Student: The target is a BolA family transcriptional regulator from Gammaproteobacteria, with this sequence: MNEQDLMQRIKEIYPDAEISVAGESCSFEVNVTTPAFADMKSLQRQRSILTLFNQEIASGELHALTIRAKTPDEVAAS

The starting binder is an antibody Fv: VH: EVKLQESGAELVKPGASVKLSCKASGYTSTSSDDDWVKQRPGQGLEWIGNIETKPGTFNYNEKFKNKATLTVDTSSSTAYMQLSSLTSDDSAVYYCARDELPPGENGVRDFIFWGQGTSVTVSS VL: DIVMTQSQKFMSTSVGDRVSITCKASQNIWLLLSWYQQKPGKSPKPLIYWAGNKETGVPDRFTGSRSGTDFTLTISNVQSEDLADYFCEQDMLLSSTFGAGTKLELK

Here is the predicted structure of the unmutated complex.
């Protein structure tokens, strides 16, 4: 699994998202920013992204995937 | 494993208030979504509102904004719902439900837990 | 708010049959739909999360699927213990909503 594959899958669900990926090999931290999250529960934001990678996590191809999901306004306020 | 223990059944008079509780025990996540749901006999489920423990926000179904008040005591892992100005329409079973993600790495599976329900009966 | 429509209130079936229970969202909710089973006097039991993922311990005969805003719970070999109410829910948005439910009965 590479960073472009991660970003592409997320963009299929959130096409207007700004995405940054950090990490190495099989452990990634992903920041996803989109106004689409404004009406979403925080837990569901994370879950919506994590379920895209169920197979890779189950197979061990991904060891860790940490999701930070915020709106642009939430990013600006931090 | 998370367990949700709801408070006992309530028999109350019209116009009164009642405060229901939902205590979480066992595995405890730092990030959870605690929901309250109403079910009248033979009826479907109505979402009342929730608390998201991060960032610590409350959301209400507009129908219940003037009926229900949600609070939380994080030190005891207990969520509360106060129902005010009770009428016979408020007679129902009230459920709490908790939705969690594991902290840290690899929280891929769904963790939804429901309490056993609290019966509230409003009698004249 | 998002309306979740379960158009059939009752469905009659026989043990061994295949049944499909439908739920339609009034707007796009992506995959963010859950299915619950509820028996009288019991709290709802989660069956399916995110349209098609089975909860732990849910028999293989239960499957969930999506086509746009149309969601389907299929039971492929109905057993007597499957006779219950089935509800869909969207809980992605800050204002969660449930379908009115479908009661599965024996003929």
């Amino acid at each position: 699994m590479n960073e472009q594959d991660l970003m592409q899958r997320i963009k299929e669900i959130y096409p207007d998202a700004e995405i940054s990926v950090a990490g190495e090999s099989c452990s990634f931290e992903v920041n996803v920013t989109t106004p689409a999250f404004a009406d979403m529960k925080s837990l569901q934001r994370q879950r919506s992204i994590l379920t895209l990678f169920n197979q890779e996590i189950a197979s061990g191809e991904l060891h860790a995937l940490t999701i930070r999901a915020k709106t642009p306004d939430e990013v600006a306020a931090s | 494993e998370v367990k949700l223990q709801e408070s006992g059944a309530e028999l109350v008079k019209p116009g009164a208030s009642v405060k229901l509780s939902c205590k979480a025990s066992g595995y405890t996540s730092t990030s959870s979504d605690d929901d309250w749901v109403k079910q009248r006999p033979g009826q479907g489920l109505e979402w009342i509102g929730n608390i998201e423990t991060k960032p610590g926000t409350f959301n209400y179904n507009e129908k219940f904004k003037n009926k229900a008040t949600l609070t939380v005591d994080t030190s005891s892992s207990t969520a509360y719902m106060q129902l005010s100005s009770l009428t016979s329409d408020d007679s129902a079973v009230y459920y709490c439900a908790r939705d969690e993600l594991p902290p840290g790495e690899n929280g891929v599976r769904d963790f939804i837990f429901w309490g056993q329900g609290t019966s509230v009966t409003v009698s004249s | 708010d998002i309306v979740m429509t379960q158009s059939q209130k009752f469905m009659s079936t026989s043990v061994g049959d295949r049944v499909s229970i439908t739920c339609k969202a009034s707007q796009n909710i992506w995959l963010l739909l859950s299915w619950y089973q509820q028996k009288p006097g019991k709290s709802p039991k989660p069956l399916i999360y995110w349209a098609g993922n089975k909860e732990t311990g849910v028999p293989d005969r239960f499957t969930g699927s999506r086509s746009g805003t149309d969601f389907t719970l299929t039971i492929s070999n109905v057993q007597s213990e499957d006779l219950a109410d089935y509800f869909c829910e969207q809980d992605m948005l800050l204002s969660s909503t449930f379908g009115a439910g479908t009661k599965l009965e024996l003929k």

Where does it sit on the target?

Tutor: On a largely helical surface, where the target's positively charged Lys41 and Arg47 lie among polar residues such as Gln44 and hydrophobic ones such as Met40 and Leu43. Binder residues carry a VH or VL label, and unlabelled ones belong to the target; numbering is sequential along each chain. All structures and binding effects here are model predictions, so experiments might show something different.

Student: Would leucine in place of VL Trp30 tighten or loosen the grip on the target?

Tutor: Tighten it, the predictions say. The CDR-L1 tryptophan only grazes Ile13, whereas leucine packs against it, suggesting that a smaller aliphatic side chain fits this hydrophobic spot better. This mutant becomes the parent, the design on which further substitutions are made and judged.

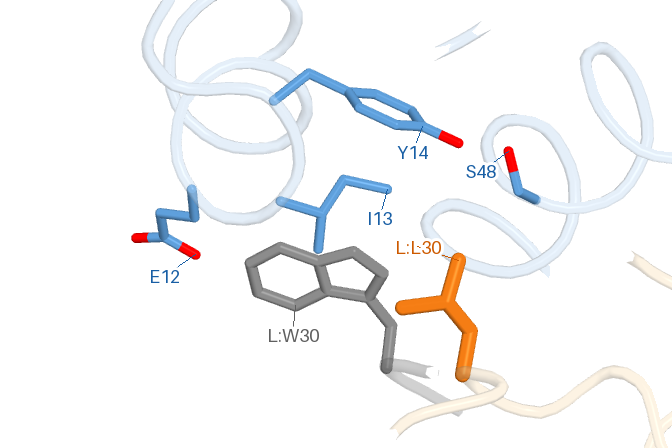
Leucine (orange) in place of VL Trp30 (gray), with the target's Glu12, Ile13, Tyr14 and Ser48 in blue. Only one of the repeated predictions is pictured each time, with dashes for its possible hydrogen bonds; the text counts only contacts that most of the models share.

Student: Does it hurt or help to put phenylalanine in place of VL Met92, isoleucine in place of VL Leu94 and asparagine in place of VL Ser96?

Tutor: It helps predicted binding, and all three CDR-L3 substitutions carry forward. Phenylalanine still rests on Met40, though a backbone hydrogen bond to Lys41 goes. Isoleucine keeps the contacts with Asp39 and Lys41 but leaves Met40, and asparagine hydrogen-bonds to Lys41 as serine does. Lys41 also trades a salt bridge with VH Asp33 for one with VL Asp91. No single substitution can take the credit.

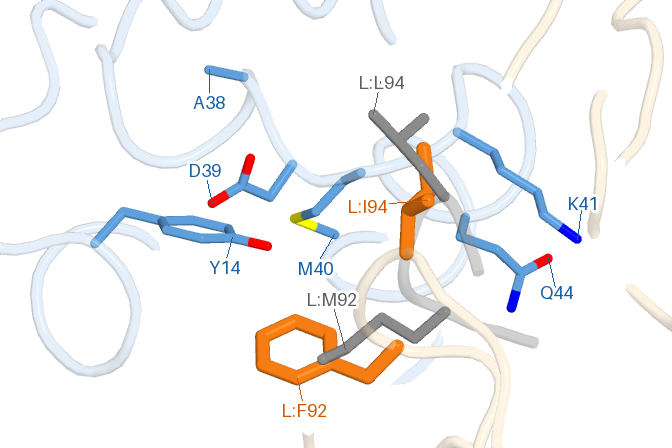
Isoleucine in place of VL Leu94 and phenylalanine in place of VL Met92, near Asp39, Met40 and Lys41.

Student: Suppose I order valine in place of VH Ser31 with leucine in place of VL Phe92. Does that mutant bind better or worse than the parent?

Tutor: Far worse; computed binding drops sharply, so the parent stays. Valine in CDR-H1 packs against Leu43, which serine only brushes, and leucine still meets Met40. The contacts don't explain the drop, though losing the broad aromatic ring may matter.

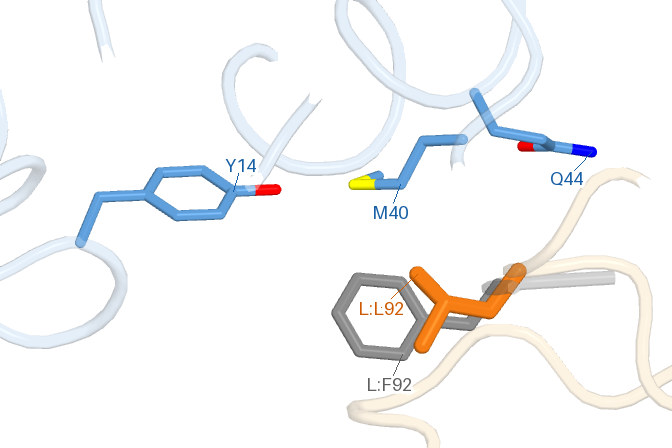
Leucine in place of VL Phe92, with Tyr14, Met40 and Gln44.

Student: What happens to binding with glutamate in place of VL Asp91?

Tutor: It is predicted to decrease, so aspartate stays. In CDR-L3, aspartate forms a salt bridge with Lys41 and holds Gln44 through packing and a backbone hydrogen bond. Glutamate merely skims Gln44, and the bridge from VH Asp35 to Lys41 also disappears. The charge is unchanged, so the extra methylene probably misplaces the carboxylate.

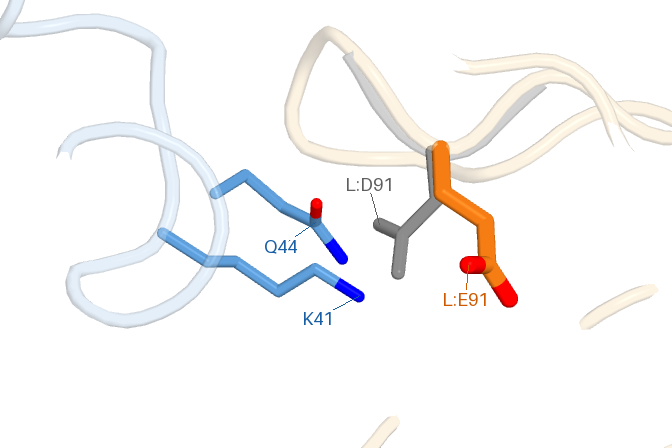
Glutamate in place of VL Asp91, with Lys41 and Gln44.

Student: Would you expect asparagine in place of VH Ser31, arginine in place of VH Glu52 and aspartate in place of VH Leu101 to destabilise the complex?

Tutor: No, modelled stability stays about the same, and the parent is retained. Asparagine gains packing on Leu43, arginine still hydrogen-bonds to Ser42 but leaves Lys41, and aspartate exchanges Leu43 packing for a salt bridge with Arg47. Hydrogen bonds to Arg47 and Lys41 vanish elsewhere, so gains and losses may cancel.

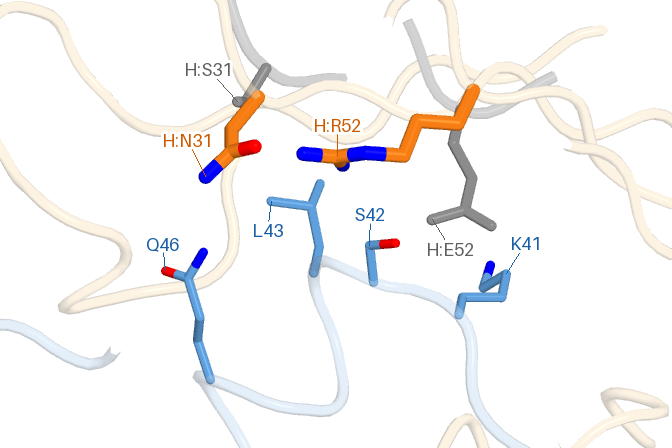
Arginine in place of VH Glu52 and asparagine in place of VH Ser31, near Lys41, Ser42 and Leu43.

Student: Is the grip tighter or looser with alanine in place of VH Asp33 and glutamine in place of VL Phe92?

Tutor: Much looser in the model, and neither is kept. The parent's aspartate packs against Leu43 and its phenylalanine against Met40, while both replacements scarcely reach those partners. Polar glutamine plausibly makes a poor cover for methionine, but this pair doesn't separate the two effects.

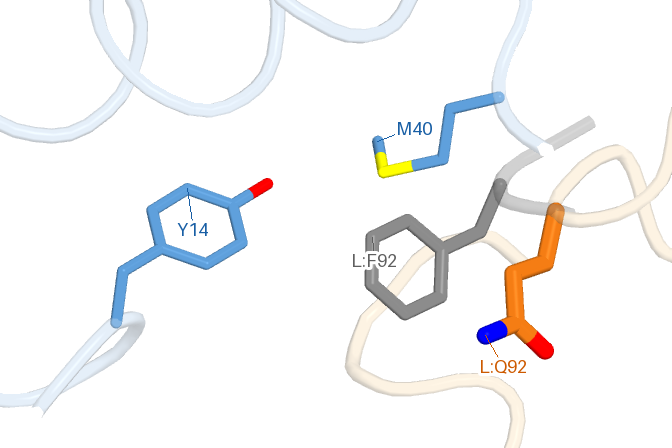
Glutamine in place of VL Phe92, with Tyr14 and Met40.

Student: Tell me whether alanine in place of VH Ser31 with arginine in place of VH Asn50 hurts or helps.

Tutor: It hurts predicted binding badly, so the parent stands. Alanine, like serine, hardly meets Leu43. Arginine in CDR-H2 lies against Lys41 as asparagine does, but brings a positive charge, and Lys41 loses its bonds to VH Asp35 and VL Asn96. Charge repulsion is the likely culprit.

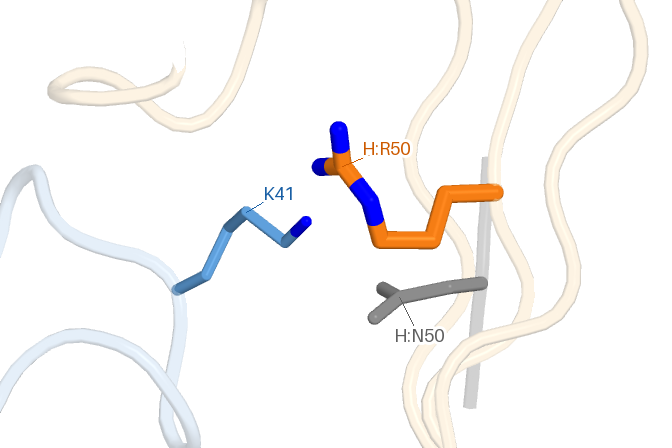
Arginine in place of VH Asn50, beside Lys41.

Student: Does a mutant with leucine in place of VH Asp33, serine in place of VH Phe111 and glutamate in place of VL Asp91 bind better or worse?

Tutor: Far worse, by prediction, and it is set aside. Leucine contacts Lys41 instead of Leu43, and serine loses phenylalanine's light touch on Arg47. With glutamate, Lys41 again loses its salt bridges to VL position 91 and VH Asp35. Glutamate is unfavourable alone, and the other two may deepen the loss.

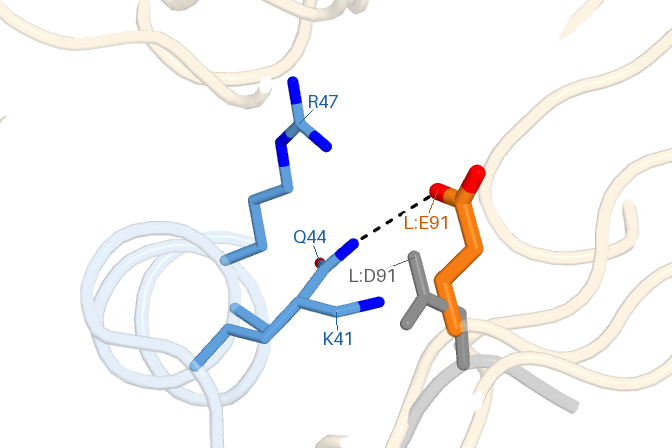
Glutamate in place of VL Asp91, with Lys41, Gln44 and Arg47.

Student: If I introduce asparagine in place of VH Thr57 and tryptophan in place of VH Val108, what happens to binding?

Tutor: Computed binding increases, making this the new parent. VH position 57 has no stable target contact either way. Nor does the valine by this stage, but tryptophan reaches from CDR-H3 across Leu50, Ile57 and the stretch from Leu62 to Leu65. Covering that largely hydrophobic patch probably supplies the gain, although the substitutions are not tested separately.

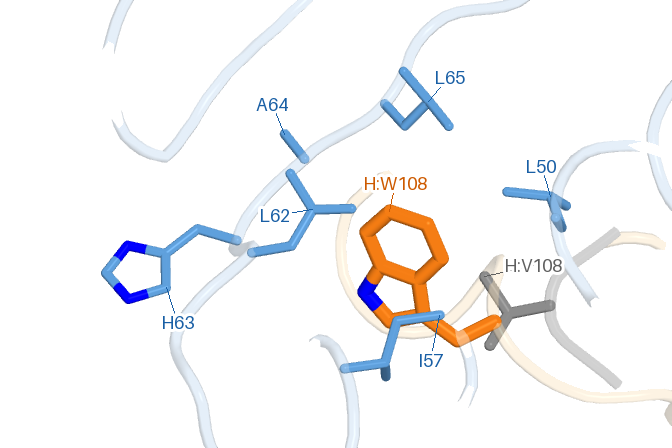
Tryptophan in place of VH Val108, with Leu50, Ile57 and Leu62 through Leu65.

Student: Would valine in place of VH Pro102 destabilise the complex?

Tutor: No, the complex is expected to be stabilised, and valine is kept. Neither residue has a lasting target contact. However, Arg47 gains a salt bridge with VH Asp33 and packing from VH Leu101, while losing a hydrogen bond to the VH Glu100 backbone. Removing proline's constraint may let CDR-H3 settle differently.

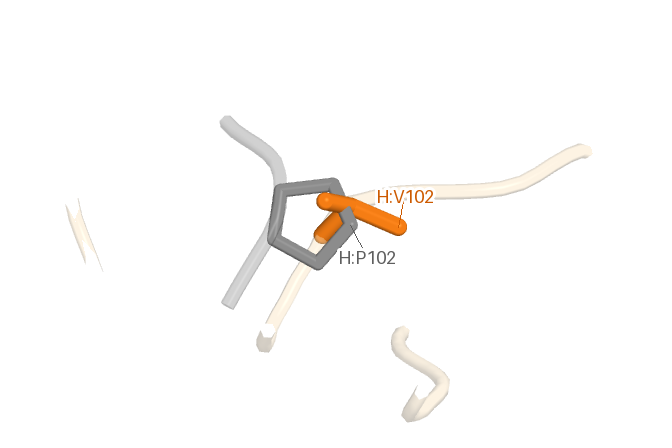
Valine in place of VH Pro102, with the previous binder overlaid on the new pose.

Student: Would methionine in place of VH Leu101 and tyrosine in place of VH Gly107 tighten or loosen the hold?

Tutor: Loosen it, according to the model, so both are dropped. Methionine keeps leucine's contacts with Leu43, Arg47 and Leu50 and adds Gln46, while tyrosine packs against Ile57, which glycine only grazes. The bridge between VH Asp33 and Arg47 is lost, but the cause is unclear. More contact need not mean a better fit.

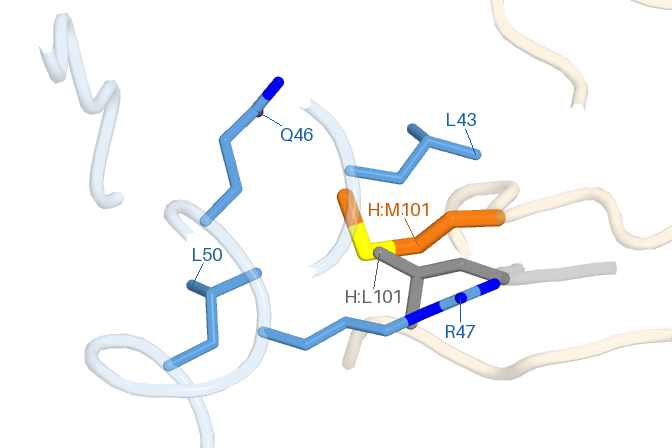
Methionine in place of VH Leu101, with Leu43, Gln46, Arg47 and Leu50.

Student: Does glycine in place of VH Asn106 hurt or help?

Tutor: Neither; predicted binding is about level, and asparagine stays. Both residues only brush Asn54 and Ala58, so this CDR-H3 side chain seems to contribute little.

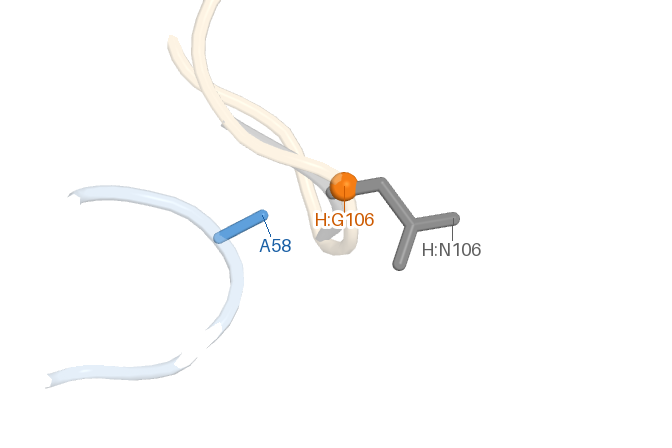
Glycine in place of VH Asn106, near Ala58.

Student: I'm considering leucine in place of VH Ile112. Is that better or worse than the parent?

Tutor: Neither, computed binding is about the same, so the parent continues. These similar hydrophobic residues sit at the end of CDR-H3, where neither engages the target consistently.

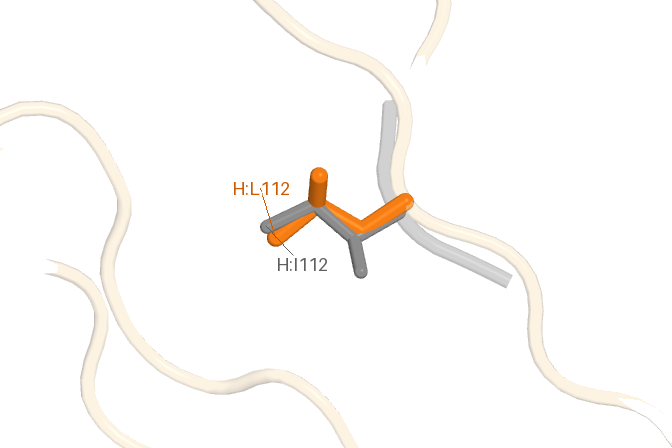
Leucine in place of VH Ile112, with no target residue close enough to draw.

Student: What does binding do with valine in place of VL Ile29 and proline in place of VL Ser95?

Tutor: It increases in the predictions, and both join the parent. Neither position holds the target directly, before or after. Elsewhere, VH Asp35 gains a salt bridge to Lys41, VH Glu52 gains a hydrogen bond to Ser42, and VL Asp91 bonds to Gln44 through its side chain instead of its backbone. The effect may come through the shape of CDR-L1 or CDR-L3.

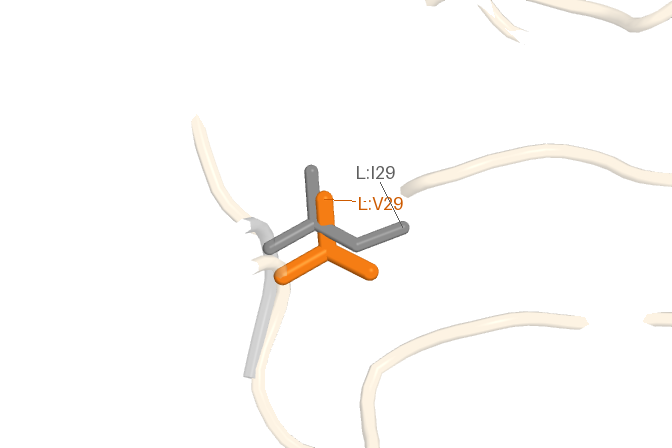
Valine in place of VL Ile29, with no target residue near enough to show.

Student: Should I expect glycine in place of VH Asp33 to destabilise the complex?

Tutor: No, modelled stability hardly moves, and the parent keeps aspartate. Glycine gives up packing on Lys41 and Leu43 and a salt bridge to Lys41, but VH Asp99 gains a bridge to Arg47. The surrounding acidic residues may compensate.

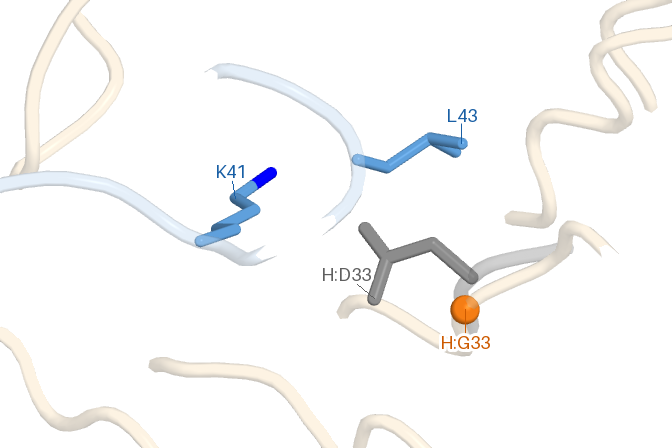
Glycine in place of VH Asp33, with Lys41 and Leu43.

Student: Would threonine in place of both VL Leu30 and VL Asp91, plus glutamine in place of VL Leu93, tighten or loosen the grip?

Tutor: It is predicted to loosen, so none carries forward. VL Thr30 keeps Ile13 but loses Ser48. VL Thr91 still hydrogen-bonds to Gln44 but cannot replace aspartate's salt bridges to Lys41 and Arg47, and glutamine gives up leucine's packing on Met40. Lost charge pairing and lost hydrophobic contact could both contribute.

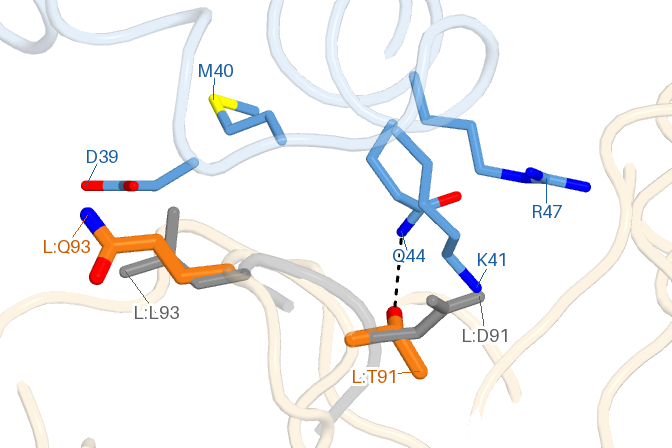
Threonine in place of VL Asp91 and glutamine in place of VL Leu93, near Met40, Lys41, Gln44 and Arg47.

Student: Say whether phenylalanine in place of VH Trp108 hurts or helps.

Tutor: Neither, as computed, and tryptophan stays. Both rings lie against Leu50 and Ile57, and both residues hydrogen-bond to Asn54 through the backbone, so the smaller aromatic appears sufficient.

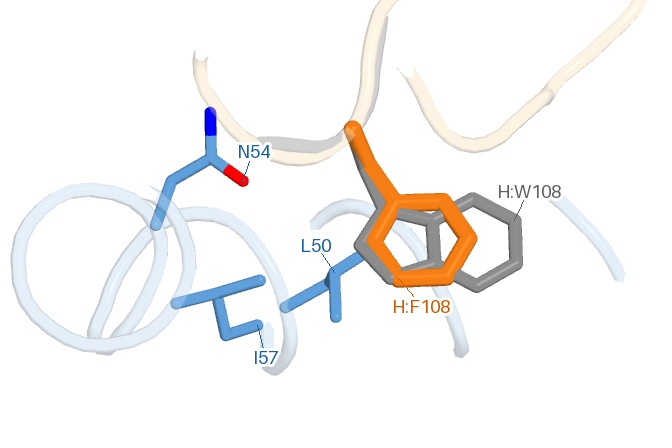
Phenylalanine in place of VH Trp108, with Leu50, Asn54 and Ile57.

Student: Which design comes out best overall?

Tutor: The current parent, which is predicted to bind far better than the start, with a confidently modelled interface. It carries Asn57, Val102 and Trp108 in VH, and Val29, Leu30, Phe92, Ile94, Pro95 and Asn96 in VL.

Its sequence is: VH: EVKLQESGAELVKPGASVKLSCKASGYTSTSSDDDWVKQRPGQGLEWIGNIETKPGNFNYNEKFKNKATLTVDTSSSTAYMQLSSLTSDDSAVYYCARDELVPGENGWRDFIFWGQGTSVTVSS VL: DIVMTQSQKFMSTSVGDRVSITCKASQNVLLLLSWYQQKPGKSPKPLIYWAGNKETGVPDRFTGSRSGTDFTLTISNVQSEDLADYFCEQDFLIPNTFGAGTKLELK

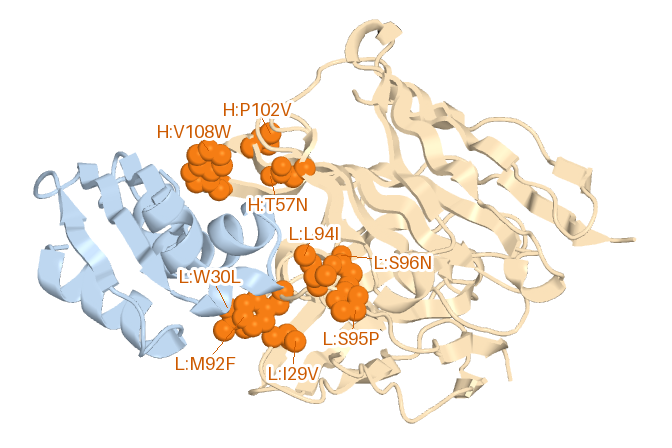
The whole final complex, with the target pale blue, the binder pale orange and side chains that differ from the start as orange spheres.

Student: So what does this target want from a binder?

Tutor: The predictions favour an acidic, polar centre with hydrophobic packing around it. VL Asp91, VH Asp35 and VH Asp110 pair with Lys41 or Arg47, while VH Glu52 and VL Asn96 supply hydrogen bonds. Length seems to matter as well as charge, since VL position 91 prefers aspartate to glutamate, whereas VH Asp33 looks dispensable.

Around that centre, they favour leucine at VL position 30 against Ile13, phenylalanine at VL position 92 against Met40, and an aromatic ring at VH position 108 over Leu50 and Ile57, though the last two rest partly on combined substitutions. Away from direct contact, they prefer valine to proline at VH position 102. They argue against a positive charge beside Lys41, a longer or neutral replacement for VL Asp91, and smaller or polar side chains where VL Phe92 covers Met40.